The starting design is a nanobody directed at the anti-anti-sigma factor of Actinophytocola algeriensis.

Target sequence: MGEVDLTTAPLLSAQLELAEAVVVPPAPVILDLTRVTFFESAGVNVLLDHHGRCTELGTRLQVVGSRSVTRVLALVGVDKVIQVVSSQPGPPSESPSLA

Starting nanobody: QVQLQESGGGLVQAGGSLRLSCTASGRTFIIYTMGWFRQAPGKEREFVATVRWSGGSTDYADSVKGRFTISRDNAKNTVYLQMNSLKPEDTAVYYCAALLEIPGRPGGYKLYWGQGTQVTVSS

Structure prediction before any mutation:
């Protein structure tokens, strides 16, 4: 998943819905965006919508992202609402798969 | 529902000044952050400046520090960008961005964008 834009945002939403369906609160829903290279406003709003859904479920959304993604989120202030962590060298973080 | 309306763009000579305004209106919301991004033709949208509504802290792109000043009017839900010492490389469409909390849903935040206002700086 290299870009998140108006066309690919529904795929991200579907991935988050699957993770939300299996989460056992208070464990967080963790979304791995470390392979995402481009992130538009449609993608930001998917994250914000699912933050709301996680809050309703009694859990929280945590986003792991590339340097470019985490910078965009910080500049618009999303990192004050959603826990955002910069990408880590080494093995991928846990995340749900999509078919 | 929620709209961001930019104004204040236009054509100006290098060295001149412009002041952009952006007002958030529509349904009930709480402003978290407002700011400005810009996009020149054929280039990616880039950050210009933001202001956090609580406390008023600001952040600026290096290319505009010392020339641009962001400010806010809390009562009018309006952010301003005072652009001084304009250069031709500042030519772009300037987009207002706002991170808003929408009451009625726990954790209900949304990022809104304006339609943009053209700034053209001629040499």
């Amino acid at each position: 998943m290299g870009e998140v834009d108006l066309t690919t945002a529904p795929l991200l939403s579907a991935q988050l819905e699957l993770a939300e369906a299996v989460v056992v609160p208070p464990a967080p829903v963790i979304l791995d965006l470390t392979r995402v290279t481009f992130f538009e406003s449609a993608g930001v709003n998917v994250l914000l919508d699912h933050h709301g859904r996680c809050t309703e479920l009694g859990t929280r959304l945590q986003v792991v992202g590339s340097r470019s993604v985490t910078r965009v989120l910080a500049l618009v202030g999303v990192d004050k609402v959603i826990q955002v962590v910069s990408s880590q060298p080494g093995p991928p973080s846990e995340s749900p798969s999509l078919a | 529902q929620v709209q961001l309306q930019e104004s204040g763009g236009g054509l100006v000579q290098a060295g001149g000044s412009l002041r952009l305004s952006c007002t958030a209106s529509g349904r009930t919301f709480i402003i978290y952050t407002m700011g400005w991004f810009r996009q020149a033709p054929g280039k990616e949208r880039e950050f210009v400046a933001t202001v956090r509504w609580s406390g008023g802290s600001t952040d600026y792109a290096d290319s505009v520090k010392g020339r641009f000043t962001i400010s806010r009017d809390n009562a009018k839900n309006t952010v301003y960008l005072q652009m001084n010492s304009l250069k031709p490389e500042d030519t772009a469409v300037y987009y207002c961005a706002a991170l808003l909390e929408i009451p009625g849903r726990p954790g209900g935040y949304k990022l809104y964008w304006g339609q943009g206002t053209q700034v053209t700086v001629s040499s």

Residues are numbered sequentially along each chain, not by an antibody scheme. All structures and outcomes here are computed, so any statement about binding is a prediction untested by experiment.

The nanobody sits against a largely nonpolar, helical face of the target. From CDR3, L99 packs against target L48, G77 and V78, Y109 against L48 and V81, and K110 against N45. Binder L111 rests on target V44 and V76, and its backbone hydrogen-bonds to N45. In CDR1, Y32 meets target K80 and T33 meets V76. Framework residues F37, F47 and W113 lie on target V76, L75 and S41, respectively. This design is the first incumbent, the best so far against which each new design is compared.

## Design 1: T33V/L99Y

T33V/L99Y gives a predicted loss. Binder T33 lies on target V76 and L99 on L48, G77 and V78, but the variant cannot be placed with confidence. Removing the threonine hydroxyl or crowding the leucine site with a ring could each be responsible.

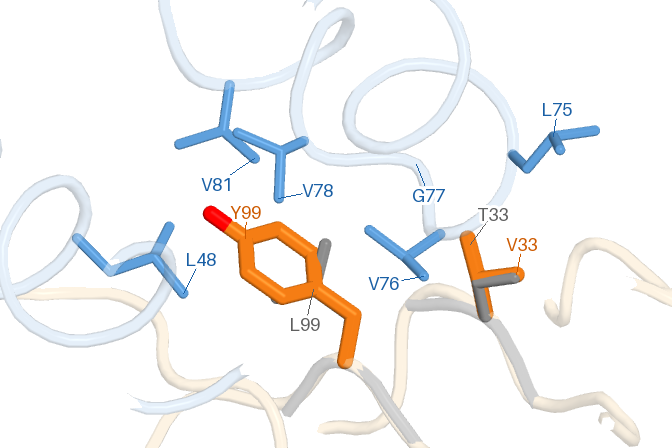
T33V/L99Y laid onto the incumbent's pose near target L48, V76, G77 and V78, with old side chains gray, new ones orange and target residues blue. Each close-up shows one of several predicted models, with close polar atoms joined by dashes; some don't hold up in repeat predictions, and the text doesn't count them.

## Design 2: T33S

On its own, T33S is also a predicted loss, with no reliable pose. Serine keeps the hydroxyl but lacks threonine's methyl group, which suggests that a hydroxyl alone is too little beside target V76.

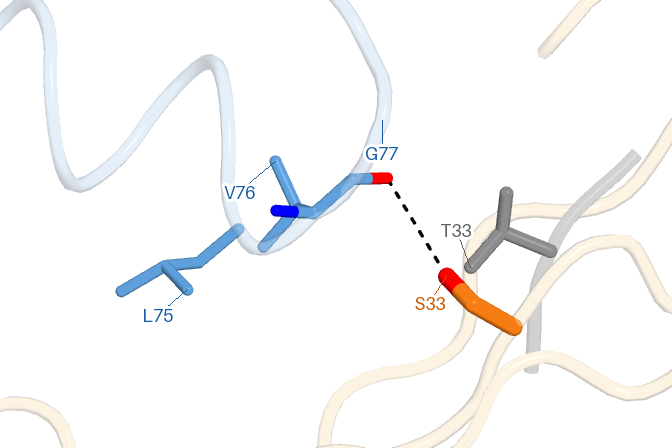
T33S with target L75, V76 and G77.

## Design 3: L111F

L111F brings a predicted gain and becomes the incumbent. Like leucine, the CDR3 phenylalanine packs on target V44 and V76 and keeps the backbone hydrogen bond to N45. Since the partners are unchanged, the likely benefit is that a broader nonpolar side chain covers the valines more fully.

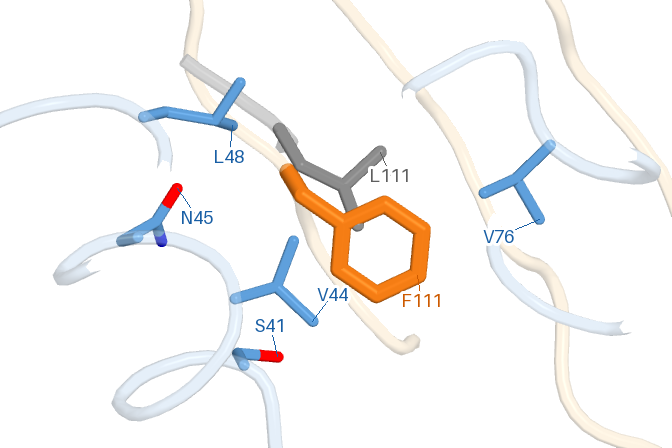
L111F with target S41, V44, N45, L48 and V76.

## Design 4: R52Y/F111T

A large predicted loss follows R52Y/F111T, and the binding mode becomes uncertain. In the incumbent, R52 of CDR2 only grazes target residues A74 to G77, whereas F111 is seated on V44 and V76. Trading that ring for a small, partly polar threonine is the more obvious suspect, although neither edit is isolated.

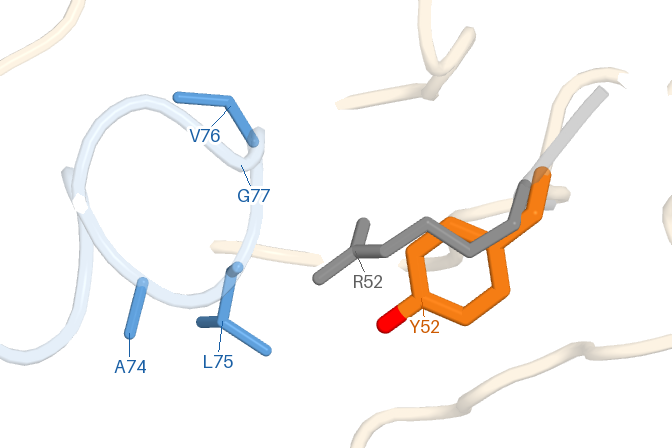
R52Y laid onto the incumbent's pose beside target A74, L75, V76 and G77.

## Design 5: F111Q

F111Q alone produces a large predicted loss. No dependable pose remains once the ring on target V44 and V76 is replaced. Glutamine has comparable reach, but its amide needs hydrogen-bond partners that valine side chains cannot supply.

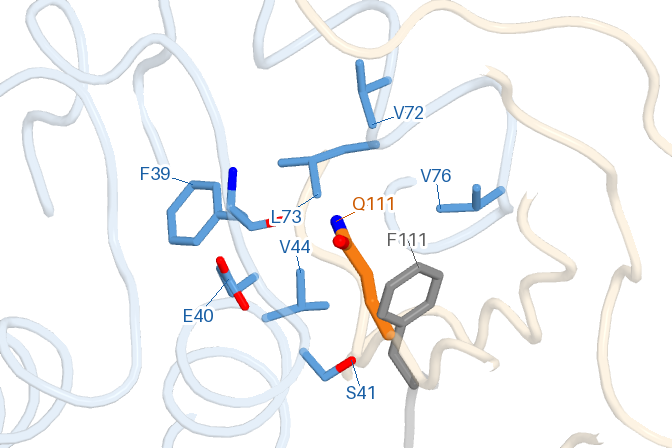
F111Q laid onto the incumbent's pose among target F39, S41, V44, V72, L73 and V76.

## Design 6: Y32V/T33N/G107S

With Y32V/T33N/G107S the predicted gain is large, and all three edits are carried forward. In the incumbent, binder Y32 packs on target G77 and K80, T33 packs on V76 and hydrogen-bonds to its backbone, and G107 of CDR3 brushes H51. Afterwards N33 still lies on V76, without that hydrogen bond, while V32 and S107 make no persistent contact. The contacts do not explain the gain, and no single edit can be credited.

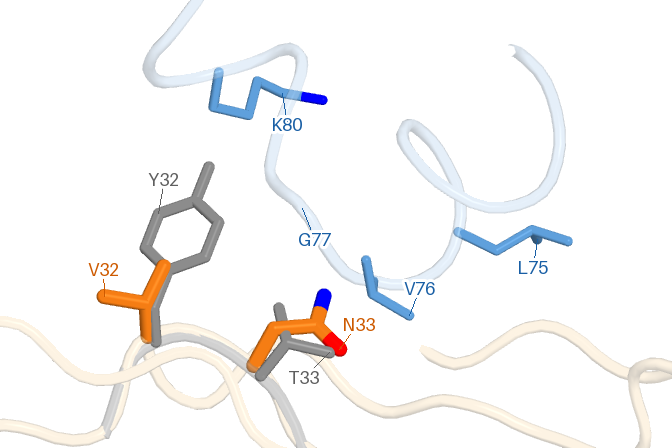
Y32V and T33N with target L75, V76, G77 and K80.

## Design 7: N33L/R52E/L99V

N33L/R52E/L99V leads to a large predicted loss and an unresolved pose. Binder R52 sits near the like-charged target K80, so glutamate might be expected to help. Any such benefit could be masked by removing the amide of N33 beside target V76 or by shortening L99, which reaches G77 and V78.

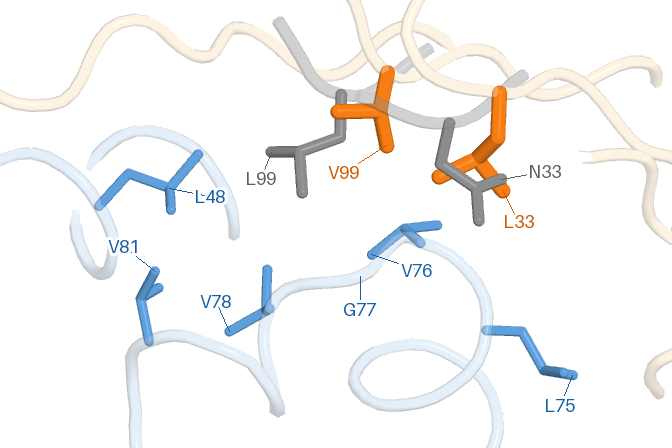
N33L and L99V with target L48, L75, V76, G77, V78 and V81.

## Design 8: D59G/L99P

The outcome of D59G/L99P is a large predicted loss, again without a trustworthy pose. Binder D59, in CDR2, only skims target L75 at this stage, while L99 packs on G77 and V78. Proline shortens that side chain and constrains the CDR3 backbone, a plausible cause that cannot be separated from the glycine edit.

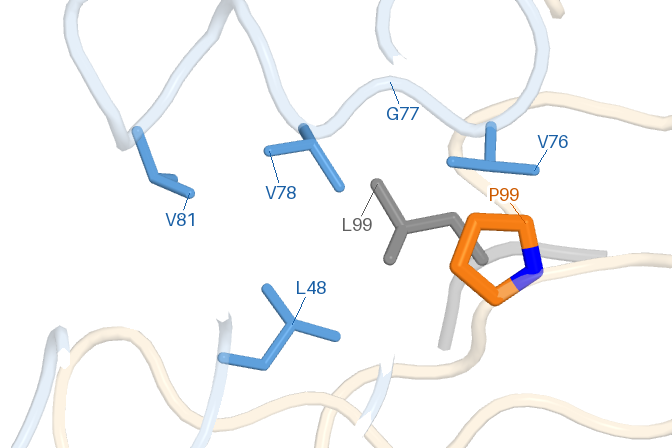
L99P with target L48, V76, G77, V78 and V81.

## Design 9: A97D/Y109V

A97D/Y109V yields a predicted gain and is the new incumbent. Both CDR3 positions keep their partners: D97, like alanine, has only marginal contact with target V76, and V109, like tyrosine, packs on L48 and V81.

The pose shifts, however. Binder V32 now meets target K80, N33 reaches G77, and F37 meets L98 in the target's C-terminal loop. Binder R45 and W113 leave target F38, and L99 leaves V78. The gain may come from this reseating, though which edit drives it is unknown.

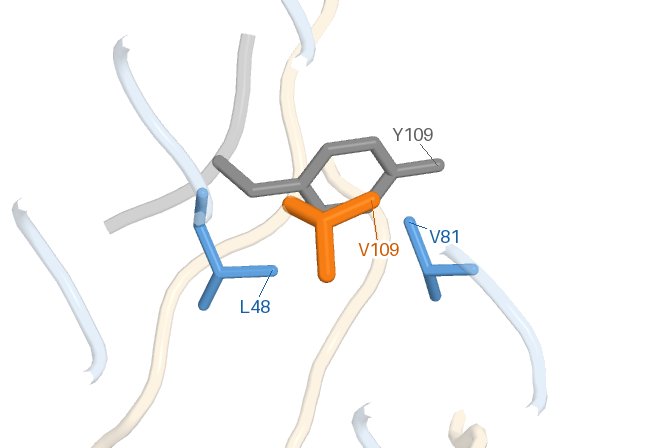
Y109V with target L48 and V81.

## Design 10: V109Y/K110R

V109Y/K110R results in a predicted loss. The restored tyrosine packs on target L48 and V81 as valine does, and R110 keeps the lysine's salt bridge to D49 while adding contact with N45. Nothing in these contacts accounts for the loss, although the shifted pose may suit the smaller side chains.

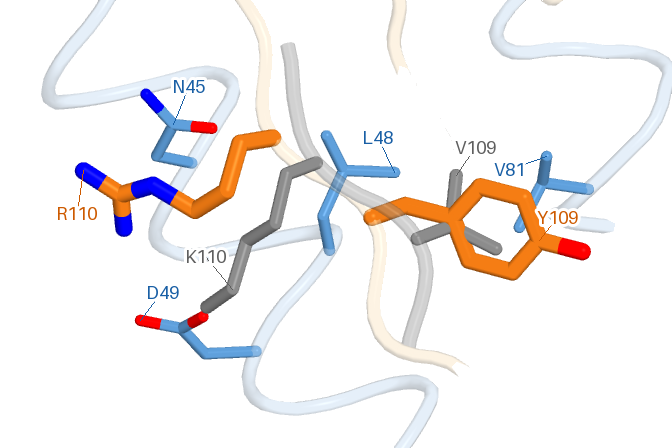
V109Y/K110R with target N45, L48, D49 and V81.

## Design 11: V32L/N33D

For V32L/N33D, the predicted loss is large. Binder V32 packs on target K80, whereas L32 just grazes V81. N33 hydrogen-bonds to the backbone of target L75 and packs on V76 and G77, and D33 exchanges all of this for a salt bridge to K80. Binder F47 also loses target P96, and T50 its packing on L75.

Aspartate lacks asparagine's side-chain hydrogen-bond donor and may be drawn toward the lysine instead, though the leucine could contribute too. The new salt bridge does not appear to repay the lost contacts.

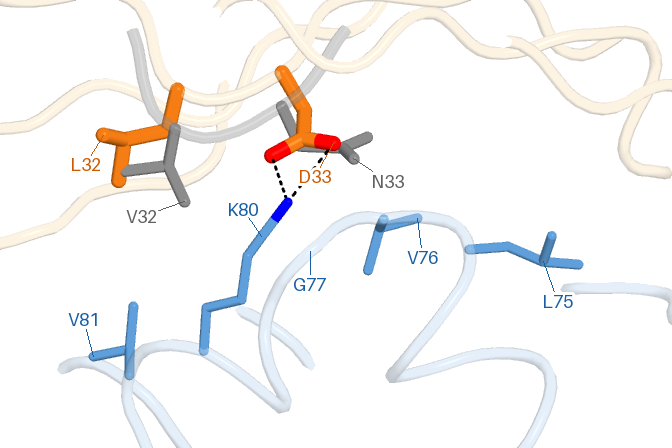
V32L/N33D with target L75, V76, G77, K80 and V81.

## Design 12: N33Y/D59H/F111Q

N33Y/D59H/F111Q incurs a large predicted loss and cannot be positioned reliably. The edits replace the amide bonded to the target L75 backbone, the aspartate now paired with target R71, and the ring on V44, V76 and L98. F111Q was very costly alone in design 5, so this result says little about the other two.

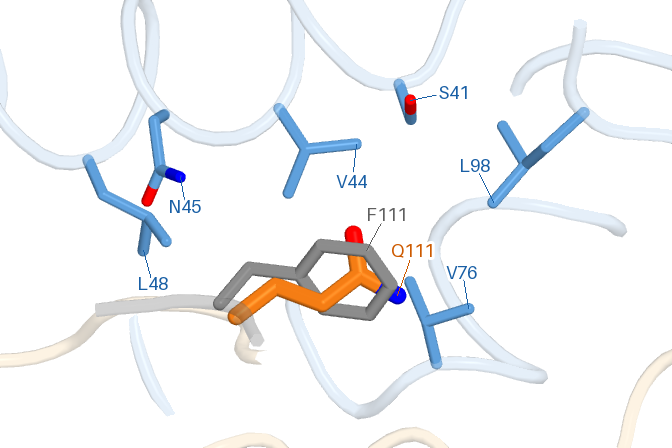
F111Q laid onto the incumbent's pose near target S41, V44, N45, L48, V76 and L98.

## Design 13: F111D

The single edit F111D causes a large predicted loss, leaving no credible pose. It puts a short, charged side chain where phenylalanine packs on target V44, V76 and L98. Burying a carboxylate there would probably mean stripping its water with no countercharge in return.

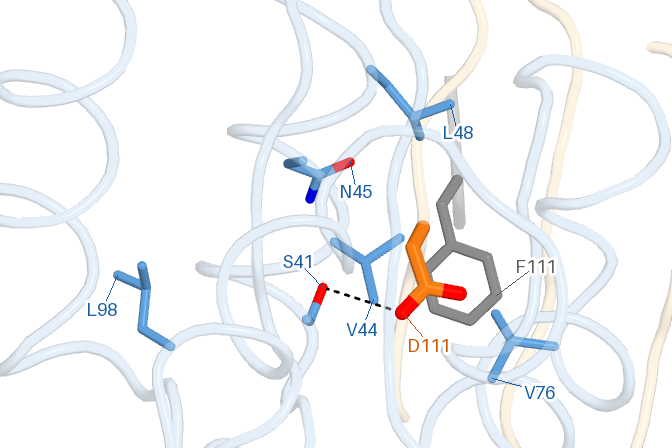
F111D with target S41, V44, N45, L48, V76 and L98.

## Design 14: L99D

L99D likewise comes out as a large predicted loss, with the pose undetermined. Binder L99 packs on target L48 and G77, and aspartate offers a similar branched shape with a charge, presumably ill suited to this nonpolar spot. This is the only design to change position 99 alone, and it agrees with the losses in the designs carrying tyrosine, valine or proline there.

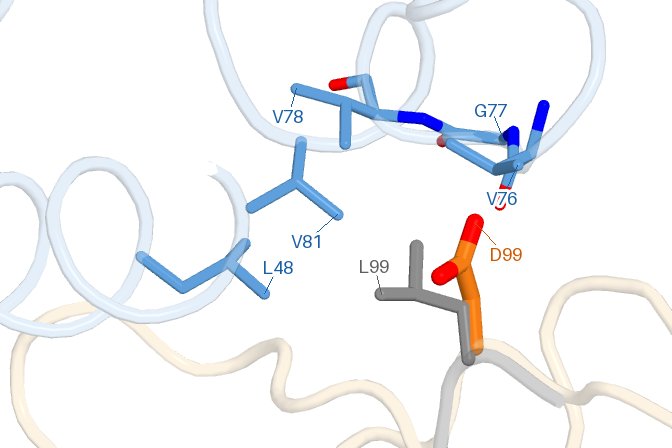
L99D laid onto the incumbent's pose near target L48, V76, G77, V78 and V81.

## Design 15: D59P/V109T

A predicted loss accompanies D59P/V109T. Binder D59 forms a salt bridge with target R71 and packs on L75, but proline holds no lasting contact. T109 stays on target L48 and loses V81, perhaps because a hydroxyl replaces one of valine's methyl groups. Both edits remove contacts, and their shares cannot be separated.

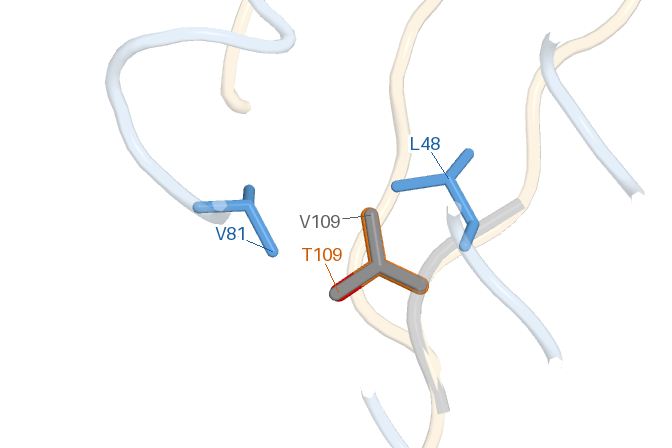
V109T with target L48 and V81.

## Design 16: F111G

Removing the side chain with F111G gives a large predicted loss and no convincing pose. Glycine could in principle keep the backbone hydrogen bond to target N45, but it leaves V44, V76 and L98 without the ring and makes the chain more flexible. The side-chain packing therefore seems central to this position.

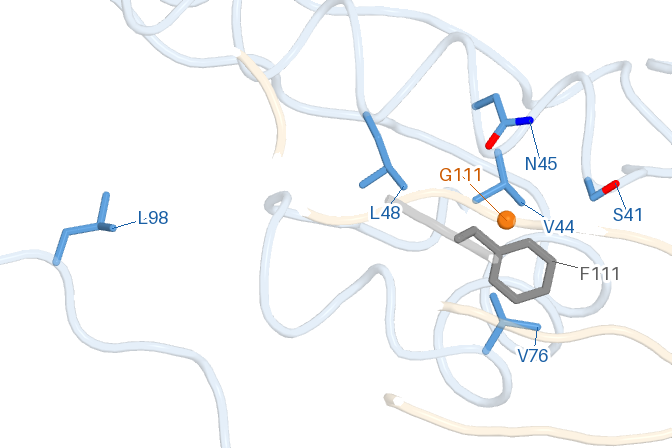
F111G with target S41, V44, N45, L48, V76 and L98.

## Design 17: F111W

F111W registers a large predicted loss. Tryptophan keeps target V44, V76 and the backbone bond to N45, and it picks up S41 but loses L98. Elsewhere, binder F47 loses both its packing and its backbone hydrogen bond with target P96, and W113 loses its hydrogen bond to S41. The larger ring appears to overfill the site and displace the target's C-terminal loop.

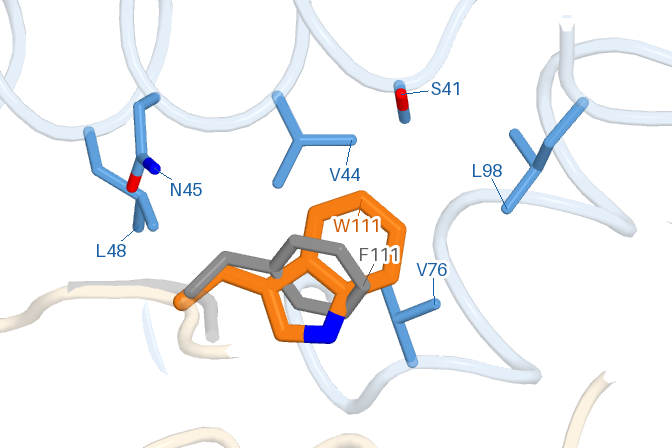
F111W with target S41, V44, N45, L48, V76 and L98.

## Design 18: D59E

D59E leaves the prediction essentially unchanged, and the incumbent stays. Glutamate preserves the salt bridge to target R71 and the packing on L75, although binder T50 no longer packs on L75. The flexible arginine can probably accommodate either length of acidic side chain.

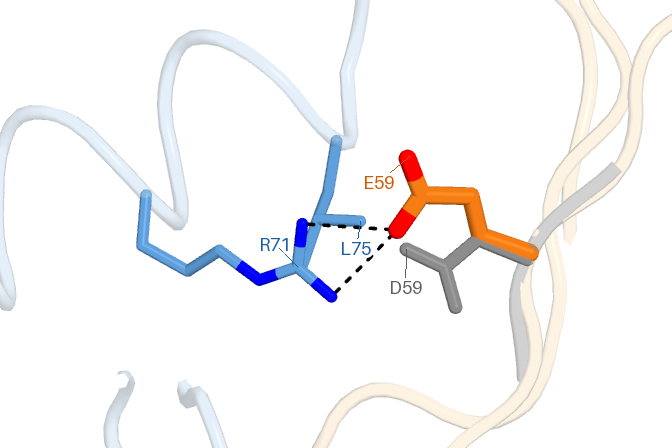
D59E with target R71 and L75.

## The final design and what the target favors

The best design overall is design 9, which carries Y32V/T33N/A97D/G107S/Y109V/L111F. It represents a large predicted gain over the start, and its interface is modelled with confidence.

Final nanobody: QVQLQESGGGLVQAGGSLRLSCTASGRTFIIVNMGWFRQAPGKEREFVATVRWSGGSTDYADSVKGRFTISRDNAKNTVYLQMNSLKPEDTAVYYCDALLEIPGRPSGVKFYWGQGTQVTVSS

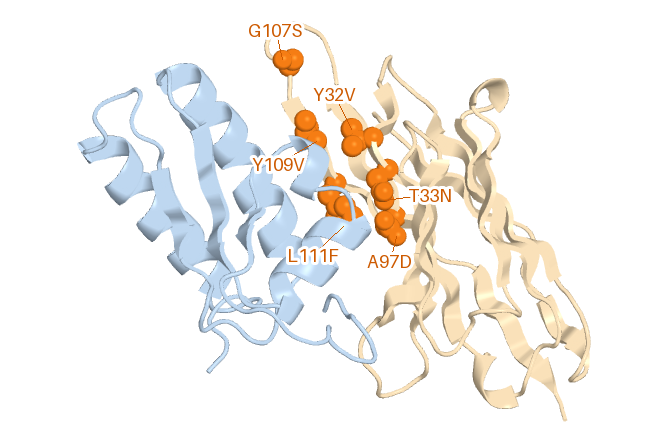
The final complex, with the target pale blue, the binder pale orange and side chains that differ from the start shown as orange spheres.

The predictions favor a closely fitted nonpolar core. Binder position 111, on target V44, V76 and L98, gives the clearest evidence: phenylalanine improves on leucine, while tryptophan seems too large and glycine, glutamine and aspartate are all heavily disfavored. Leucine is preferred at 99, against target L48 and G77. Valine serves at 109, against L48 and V81, though it is never tested alone.

The framework extends this core. Binder F37 packs on target V72, V76, S97 and L98, F47 on L75 and P96, and W113 on S41 and L98, while R45 and F47 make backbone hydrogen bonds to the target's C-terminal loop. These framework positions are never edited, so their importance is inferred from the model.

Around the core, the predictions favor matched polar groups. Binder N33 and T50 hydrogen-bond to the target L75 backbone, and V32 rests on K80. An acid of either length at 59 pairs with target R71, K110 pairs with D49, and R52 pairs with D79 despite the nearby K80. The changes to avoid are polar, charged or ill-sized side chains at 111, an acid at 99, and edits that buy a salt bridge at the expense of established packing and backbone bonds.